# A nanobody against lipid-A-disaccharide synthase

An arginine stands on a strand beside a patch of leucines and isoleucines in our target, lipid-A-disaccharide synthase from Acetobacteraceae (possibly a single domain of it). Every structure and outcome here is predicted by a model, not measured.

Target: MQRVFYERKMVENTPQPLIWILAGEASGDVLGARLMHAIRAQNPTIRFAGVGGPRMEEEGLQSLFPMRDLAVMGLVEILPRIRALSARLDQAVTHIKAVKPDLVVTIDSPGFTLRLLRRIAGLGVLRVHYVAPKYGRGGNSG

Starting nanobody: DVQLQASGGGSVQAGGSLRLSCVASQNISNFFSMGWYRQVPGSQRERVALILGELTGYAGSVEGRFTISRDNAKNSIYLQMNNLKPEDSAVYYCRAGRWFLYWGQGTQVTVSS

A model of the two together, with the target as the first chain:
């Protein structure tokens, strides 16, 4: 009872924290879901937005578009894929501008996530990029 | 209510370092959000660095140069600022809490060429 009342008062007087989170592939979806679960256990008032798969949706994420749209298939069919990825990048940037998250978390999928991070660098949002251990030396970026 | 006291500002030449401190009036071990912001006169206050639970994030302009940290024993939140540039000159503010988020008073950082 007191905790629920306390949280309602905070929402009215202080903006509720928002994390914009993105996973581009199944391994990132699992890691993202575990992260979301751990954060919500620490602070249940945290909200999430962004892009994820079934595991992150089970944790309450309403994905902006299907995570599979970030998949890249071979170099031979590049132009339609580039246009589709560019449209999803624009959608993500537009959404980040609209919701003004406290933190943007990107997990795996370095081609798309690095482009996203570049596009939002001047927007005053804070960023962290997580690279899965299977690619080795990505562990000290944040 | 939590009171936050920011300090450690000052003047430094470009390439130098400063460490900002933010001391809380309460135990910070259960704080979820701990962050630093900065403001140049005539502009809106901008985010610099943030701890949200186990996540730590930085503005792109300071990434690799600034490090946010906490020391629960001293009820303190720090911003280590290395390789300072003139564009880092601003009033720096801390903001922190568990459920309610509180602002500290500003501390001026001035970086000369």
């Amino acid at each position: 009872m007191q905790r629920v009342f306390y949280e309602r008062k905070m929402v009215e007087n202080t903006p509720q924290p928002l994390i914009w989170i993105l996973a581009g592939e199944a391994s990132g979806d699992v890691l993202g879901a575990r992260l979301m679960h751990a954060i919500r256990a620490q602070n249940p008032t945290i909200r999430f937005a962004g892009v994820g798969g079934p595991r992150m949706e089970e944790e309450g994420l309403q994905s902006l578009f299907p995570m599979r749209d970030l998949a890249v298939m071979g170099l031979v069919e590049i132009l339609p894929r580039i246009r589709a990825l560019s449209a999803r990048l624009d959608q993500a940037v537009t959404h980040i501008k609209a919701v003004k998250p406290d933190l943007v978390v990107t997990i795996d999928s370095p081609g798309f996530t690095l482009r996203l991070l570049r596009r939002i660098a001047g927007l005053g949002v804070l960023r962290v990029h997580y690279v899965a251990p299977k690619y080795g030396r990505g562990g000290n970026s944040g | 209510d939590v009171q936050l006291q920011a300090s450690g500002g000052g003047s430094v030449q470009a390439g130098g370092s400063l460490r900002l401190s933010c001391v809380a009036s309460q135990n910070i071990s259960n704080f979820f959000s701990m962050g630093w912001y900065r403001q140049v006169p005539g502009s809106q206050r901008e985010r610099v660095a943030l701890i949200l639970g186990e996540l730590t994030g930085y503005a792109g302009s300071v990434e690799g140069r600034f490090t946010i940290s906490r020391d629960n024993a001293k009820n303190s939140i720090y911003l280590q600022m290395n390789n300072l540039k003139p564009e880092d000159s601003a009033v720096y503010y801390c903001r922190a809490g568990r459920w309610f988020l509180y602002w500290g008073q500003g501390t001026q950082v001035t970086v000369s060429s």

Numbering is sequential along each chain, not by an antibody scheme. That arginine, target R127, forms a salt bridge with binder E63, while binder R47 pairs with target D102. Each design modifies the best so far, the incumbent. Replaced residues always belong to the binder, and the residues they touch to the target.

## 1. G53S and R98Q

G53 in CDR2 grazes Q42, and R98 in CDR3 grazes N43. Of the incumbent and this variant, neither is predicted to bind better, so the incumbent stays.

S53 packs against I39 and hydrogen-bonds to Q42, while Q98 remains marginal. Added contacts need not improve a design.

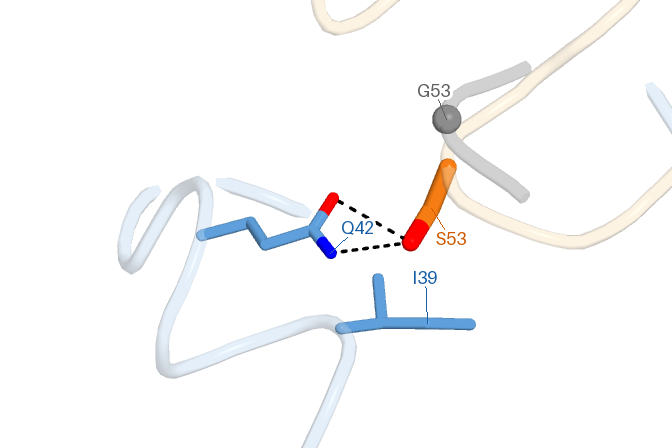
G53S beside target I39 and Q42, with the old side chain gray, the new one orange and target residues blue. Dashes in these pictures mark polar contacts in a single prediction; a bond that most other predictions lack is treated as absent in the text.

## 2. L52K and Y58I

In CDR2, L52 rests on the strand residues I19 and L103, and Y58 makes a backbone-to-backbone hydrogen bond with R127. Per the model, the pair probably impairs recognition severely, and is dropped.

No reliable pose emerges. Burying lysine's charge among hydrocarbon side chains is a plausible cost, though Y58I may contribute.

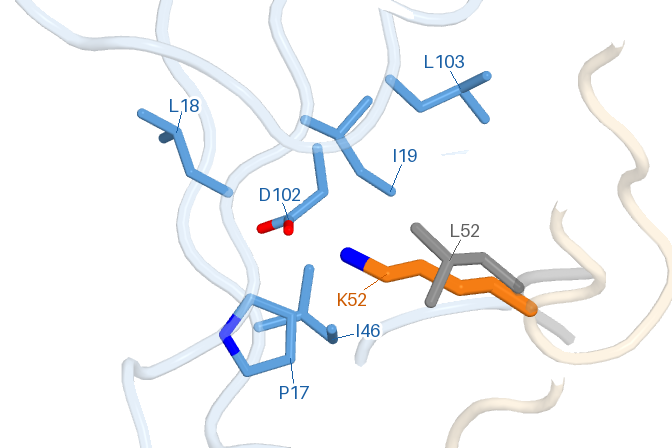
L52K, overlaid on the earlier pose, near target I19 and L103.

## 3. T56S and G57L

Both are in CDR2: T56 brushes R127 and V128, and G57 brushes L103, L126 and R127. The variant is expected to lose much of its affinity and is discarded.

The model cannot place it confidently. Glycine may let the loop lie close to the target strand, leaving no room for a side chain.

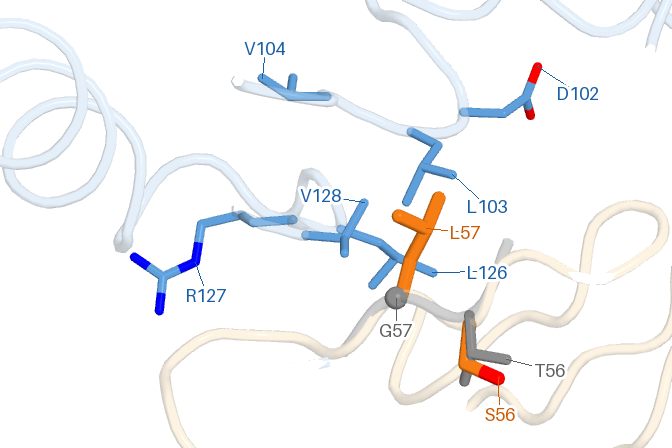
G57L and T56S, overlaid on the earlier pose, near target L103, L126, R127 and V128.

## 4. F32M and F100I

F32 in CDR1 packs against I39, Q42, N43 and I46, where a target helix runs into a loop. F100 in CDR3 has no stable contact. Of the two designs, the incumbent is by far the better predicted binder, and remains.

The variant's pose is uncertain. Flexible methionine may fill this surface less well than a rigid ring, but F100I is not cleared.

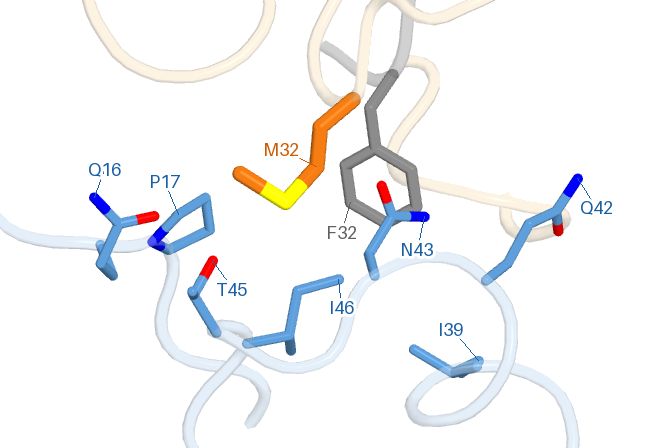
F32M near target I39, Q42, N43 and I46.

## 5. E54Q and W99Y

E54 in CDR2 has no lasting contact, while W99 in CDR3 lies against N43 and P44. Per the model, these replacements probably enhance recognition, and the variant becomes the incumbent.

The pose shifts: Q54 packs on L35, Y99 keeps N43, and binder F100 reaches T14. Neutral glutamine may sit beside leucine more easily than glutamate does, though either replacement could be responsible.

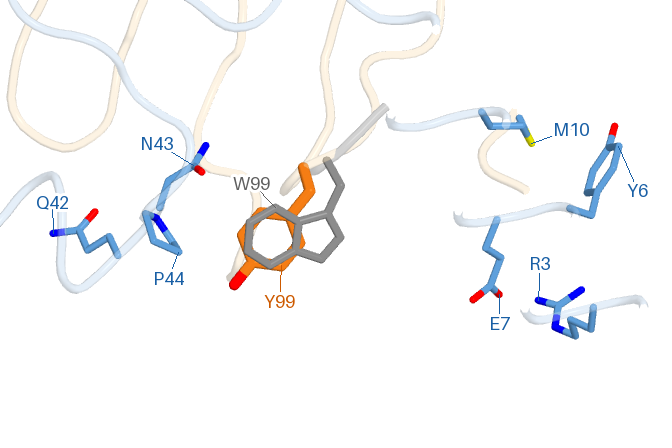
W99Y with target Q42, N43 and P44.

## 6. L55W and Y99W

L55 in CDR2 nestles among L35, I39, L103 and Y130, and Y99 touches N43. Predicted affinity falls steeply, so the incumbent stands.

No dependable pose is found. Since the starting design accommodates W99, suspicion falls on W55, probably too bulky for this hydrophobic pocket.

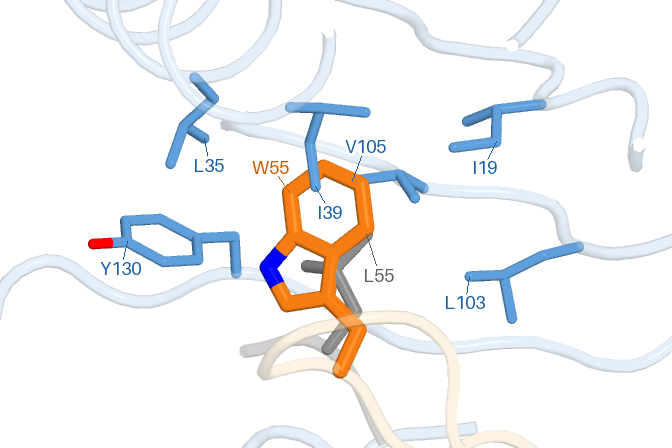
L55W among target L35, I39, L103 and Y130.

## 7. G53S and R98K

G53 and R98 make only glancing contact with Q42 and N43, respectively. Of the two designs, the variant is the better predicted binder and takes over.

S53 again packs on I39 and hydrogen-bonds to Q42, while K98 skims Q42 and N43. The pose shifts, and binder F100 leaves T14. G53S brings no net gain in design 1, so keeping a positive charge at 98, or the changed background, may matter.

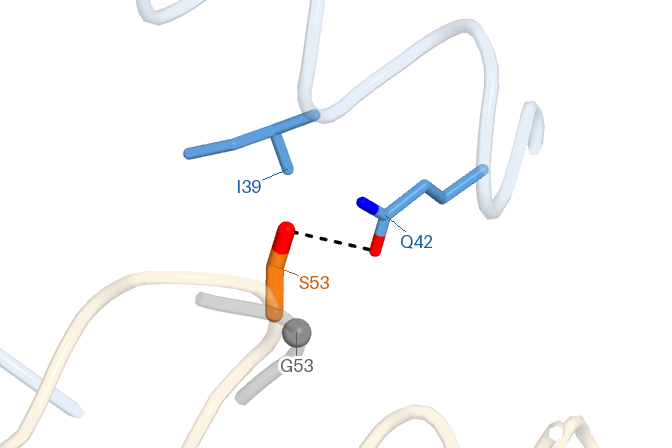
G53S beside target I39 and Q42.

## 8. L52F and S53G

L52 sits on I19 and L103, and S53 engages I39 and Q42. Per the model, this pair probably damages recognition badly, and is set aside.

The complex cannot be modelled with confidence. Earlier incumbents manage with G53, which suggests that phenylalanine fits poorly at 52, although losing serine's hydrogen bond could add to the cost.

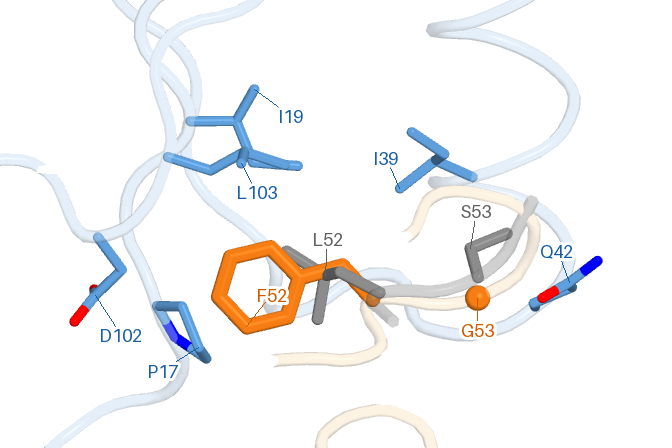
L52F and S53G near target I19, I39, Q42 and L103.

## 9. S33L and L101Y

Neither S33 in CDR1 nor L101 in CDR3 holds a steady contact in the incumbent. The variant is expected to gain affinity, and is carried forward.

Both L33 and Y101 pack against P17, and binder K98 gains a backbone hydrogen bond to N43. Proline's nonpolar ring suits aliphatic and aromatic partners, so covering it probably helps, though the two contributions cannot be separated.

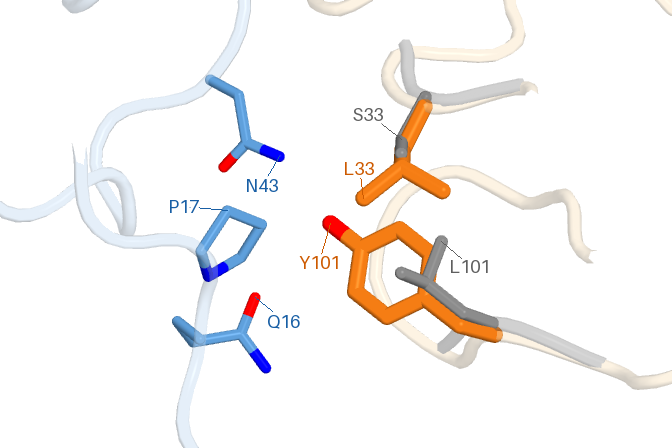
L101Y and S33L near target Q16, P17 and N43, with the old binder overlaid on the new pose.

## 10. F31Y and L55F

F31 in CDR1 has no consistent partner, whereas L55 occupies the pocket of L35, I39, L103 and Y130. Of the two designs, the incumbent is much the better predicted binder, and is kept.

The variant finds no convincing pose. As with tryptophan, an aromatic ring at 55 may be the wrong shape, hydrophobic though it is.

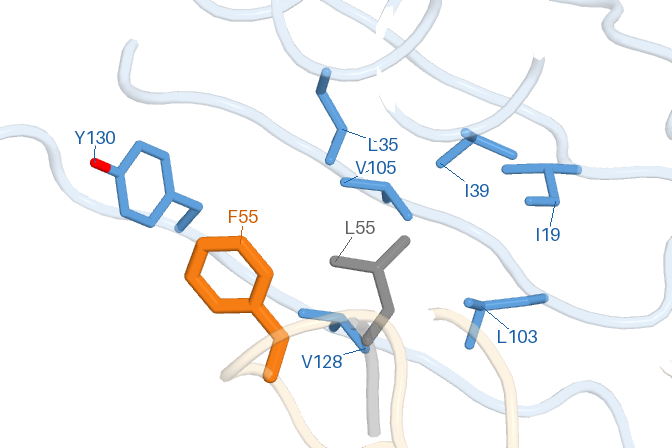
L55F among target L35, I39, L103 and Y130.

## 11. L52T and Y99H

L52 now touches P17 as well as I19 and L103, while Y99 lies against N43 and T45. Per the model, the replacements probably weaken recognition greatly, and neither is retained.

The pose is unresolved. Shorter, more polar threonine may leave the patch poorly covered, and histidine offers less surface than tyrosine.

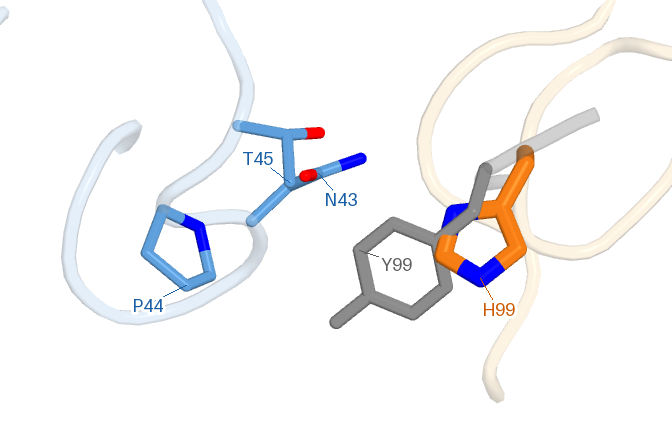
Y99H beside target N43, P44 and T45.

## 12. L50R and S53L

L50 in CDR2 packs against D102 and L126, and S53 against I39, with its hydrogen bond to Q42. The variant is predicted to lose affinity heavily and is rejected.

No trustworthy pose results. Arginine might seem to suit D102, but binder R47 already pairs with it. Leucine at 53 also adds bulk and removes the hydroxyl, so either change could be at fault.

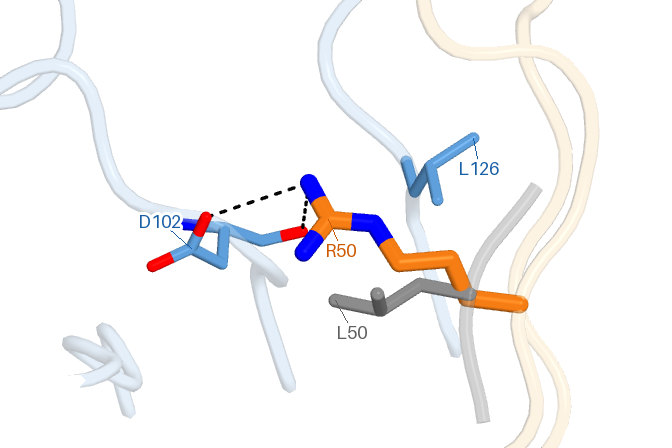
L50R near target D102 and L126.

## 13. Y58S and A59L

Y58 bonds to R127 backbone to backbone, and A59 in CDR2 lightly touches V125 and L126. Of the two designs, the incumbent is the better predicted binder, and continues.

S58 preserves the hydrogen bond, which needs no particular side chain. L59 packs on G124, but binder L33 loses P17. The larger residue may nudge the nanobody out of position, or tyrosine may support the loop.

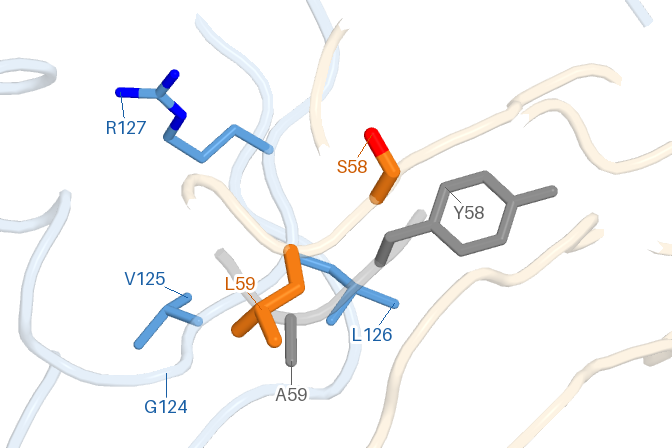
Y58S and A59L along target G124, V125, L126 and R127.

## 14. L55H and G57A

L55 fills its hydrophobic pocket, and G57 skirts L103, L126, R127 and V128. Per the model, this combination probably impairs recognition sharply, so the incumbent holds.

The model settles on no clear pose. Histidine brings a polar ring into the pocket, and even a methyl group at 57 may crowd the strand.

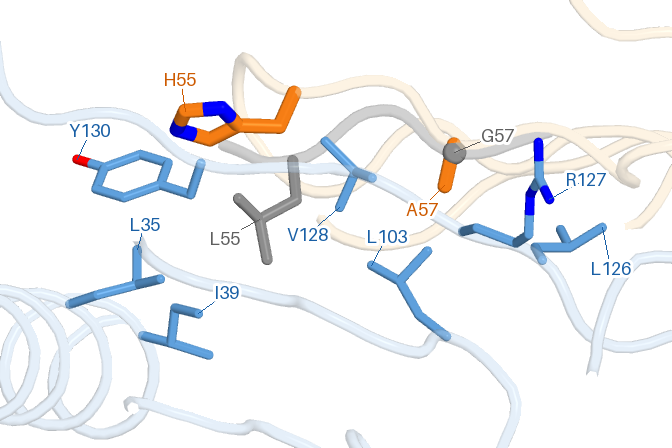
L55H and G57A, overlaid on the earlier pose, near target L35, I39, L103 and R127.

## 15. L55D and Y99F

L55 contacts L35, I39, L103 and Y130, and Y99 contacts N43 and T45. The variant is expected to suffer a large loss of affinity and is not adopted.

Its placement is unreliable. Burying aspartate's charge seems a likelier cause than removing tyrosine's hydroxyl.

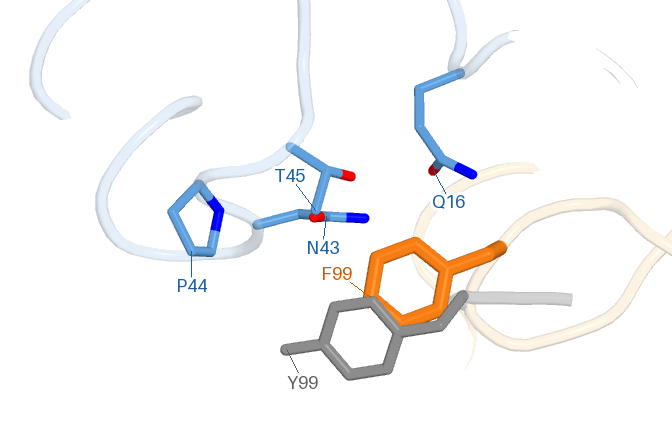
Y99F, overlaid on the earlier pose, near target N43, P44 and T45.

## What this target wants

The best overall is design 9, carrying S33L, G53S, E54Q, R98K, W99Y and L101Y. It is predicted to bind far better than the start, with a confidently modelled interface.

Final nanobody: DVQLQASGGGSVQAGGSLRLSCVASQNISNFFLMGWYRQVPGSQRERVALILSQLTGYAGSVEGRFTISRDNAKNSIYLQMNNLKPEDSAVYYCRAGKYFYYWGQGTQVTVSS

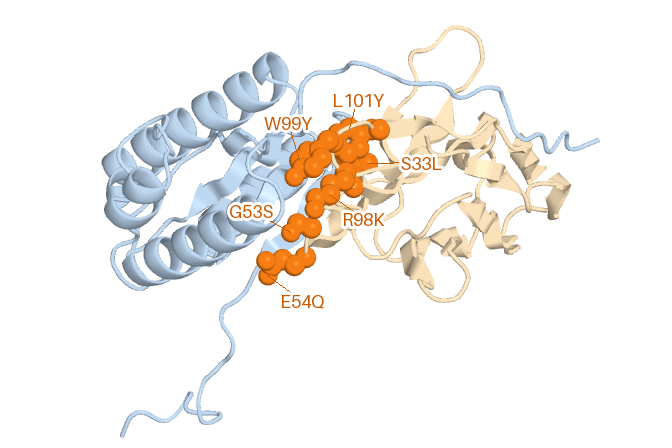
The final complex, with the target pale blue, the binder pale orange and side chains that differ from the start as orange spheres.

The predictions favor a hydrophobic core of binder F32, L50, L52 and L55, spread over target I19, L35, I39, L103 and L126. Beside it, they retain the salt bridges from binder R47 to target D102 and binder E63 to target R127, along with the backbone bond from binder Y58 to R127.

At the rim, they favor leucine at binder 33 and tyrosine at 101 over target P17, serine at 53 for Q42, and glutamine at 54 against L35. Lysine at 98 and tyrosine at 99 face target N43.

They disfavor charged, polar or aromatic substitutes for the leucines at 52 and 55, and any side chain tried at 57. Because every replacement comes paired with another, these preferences remain inferences, best supported where designs repeatedly agree, as at 52 and 55.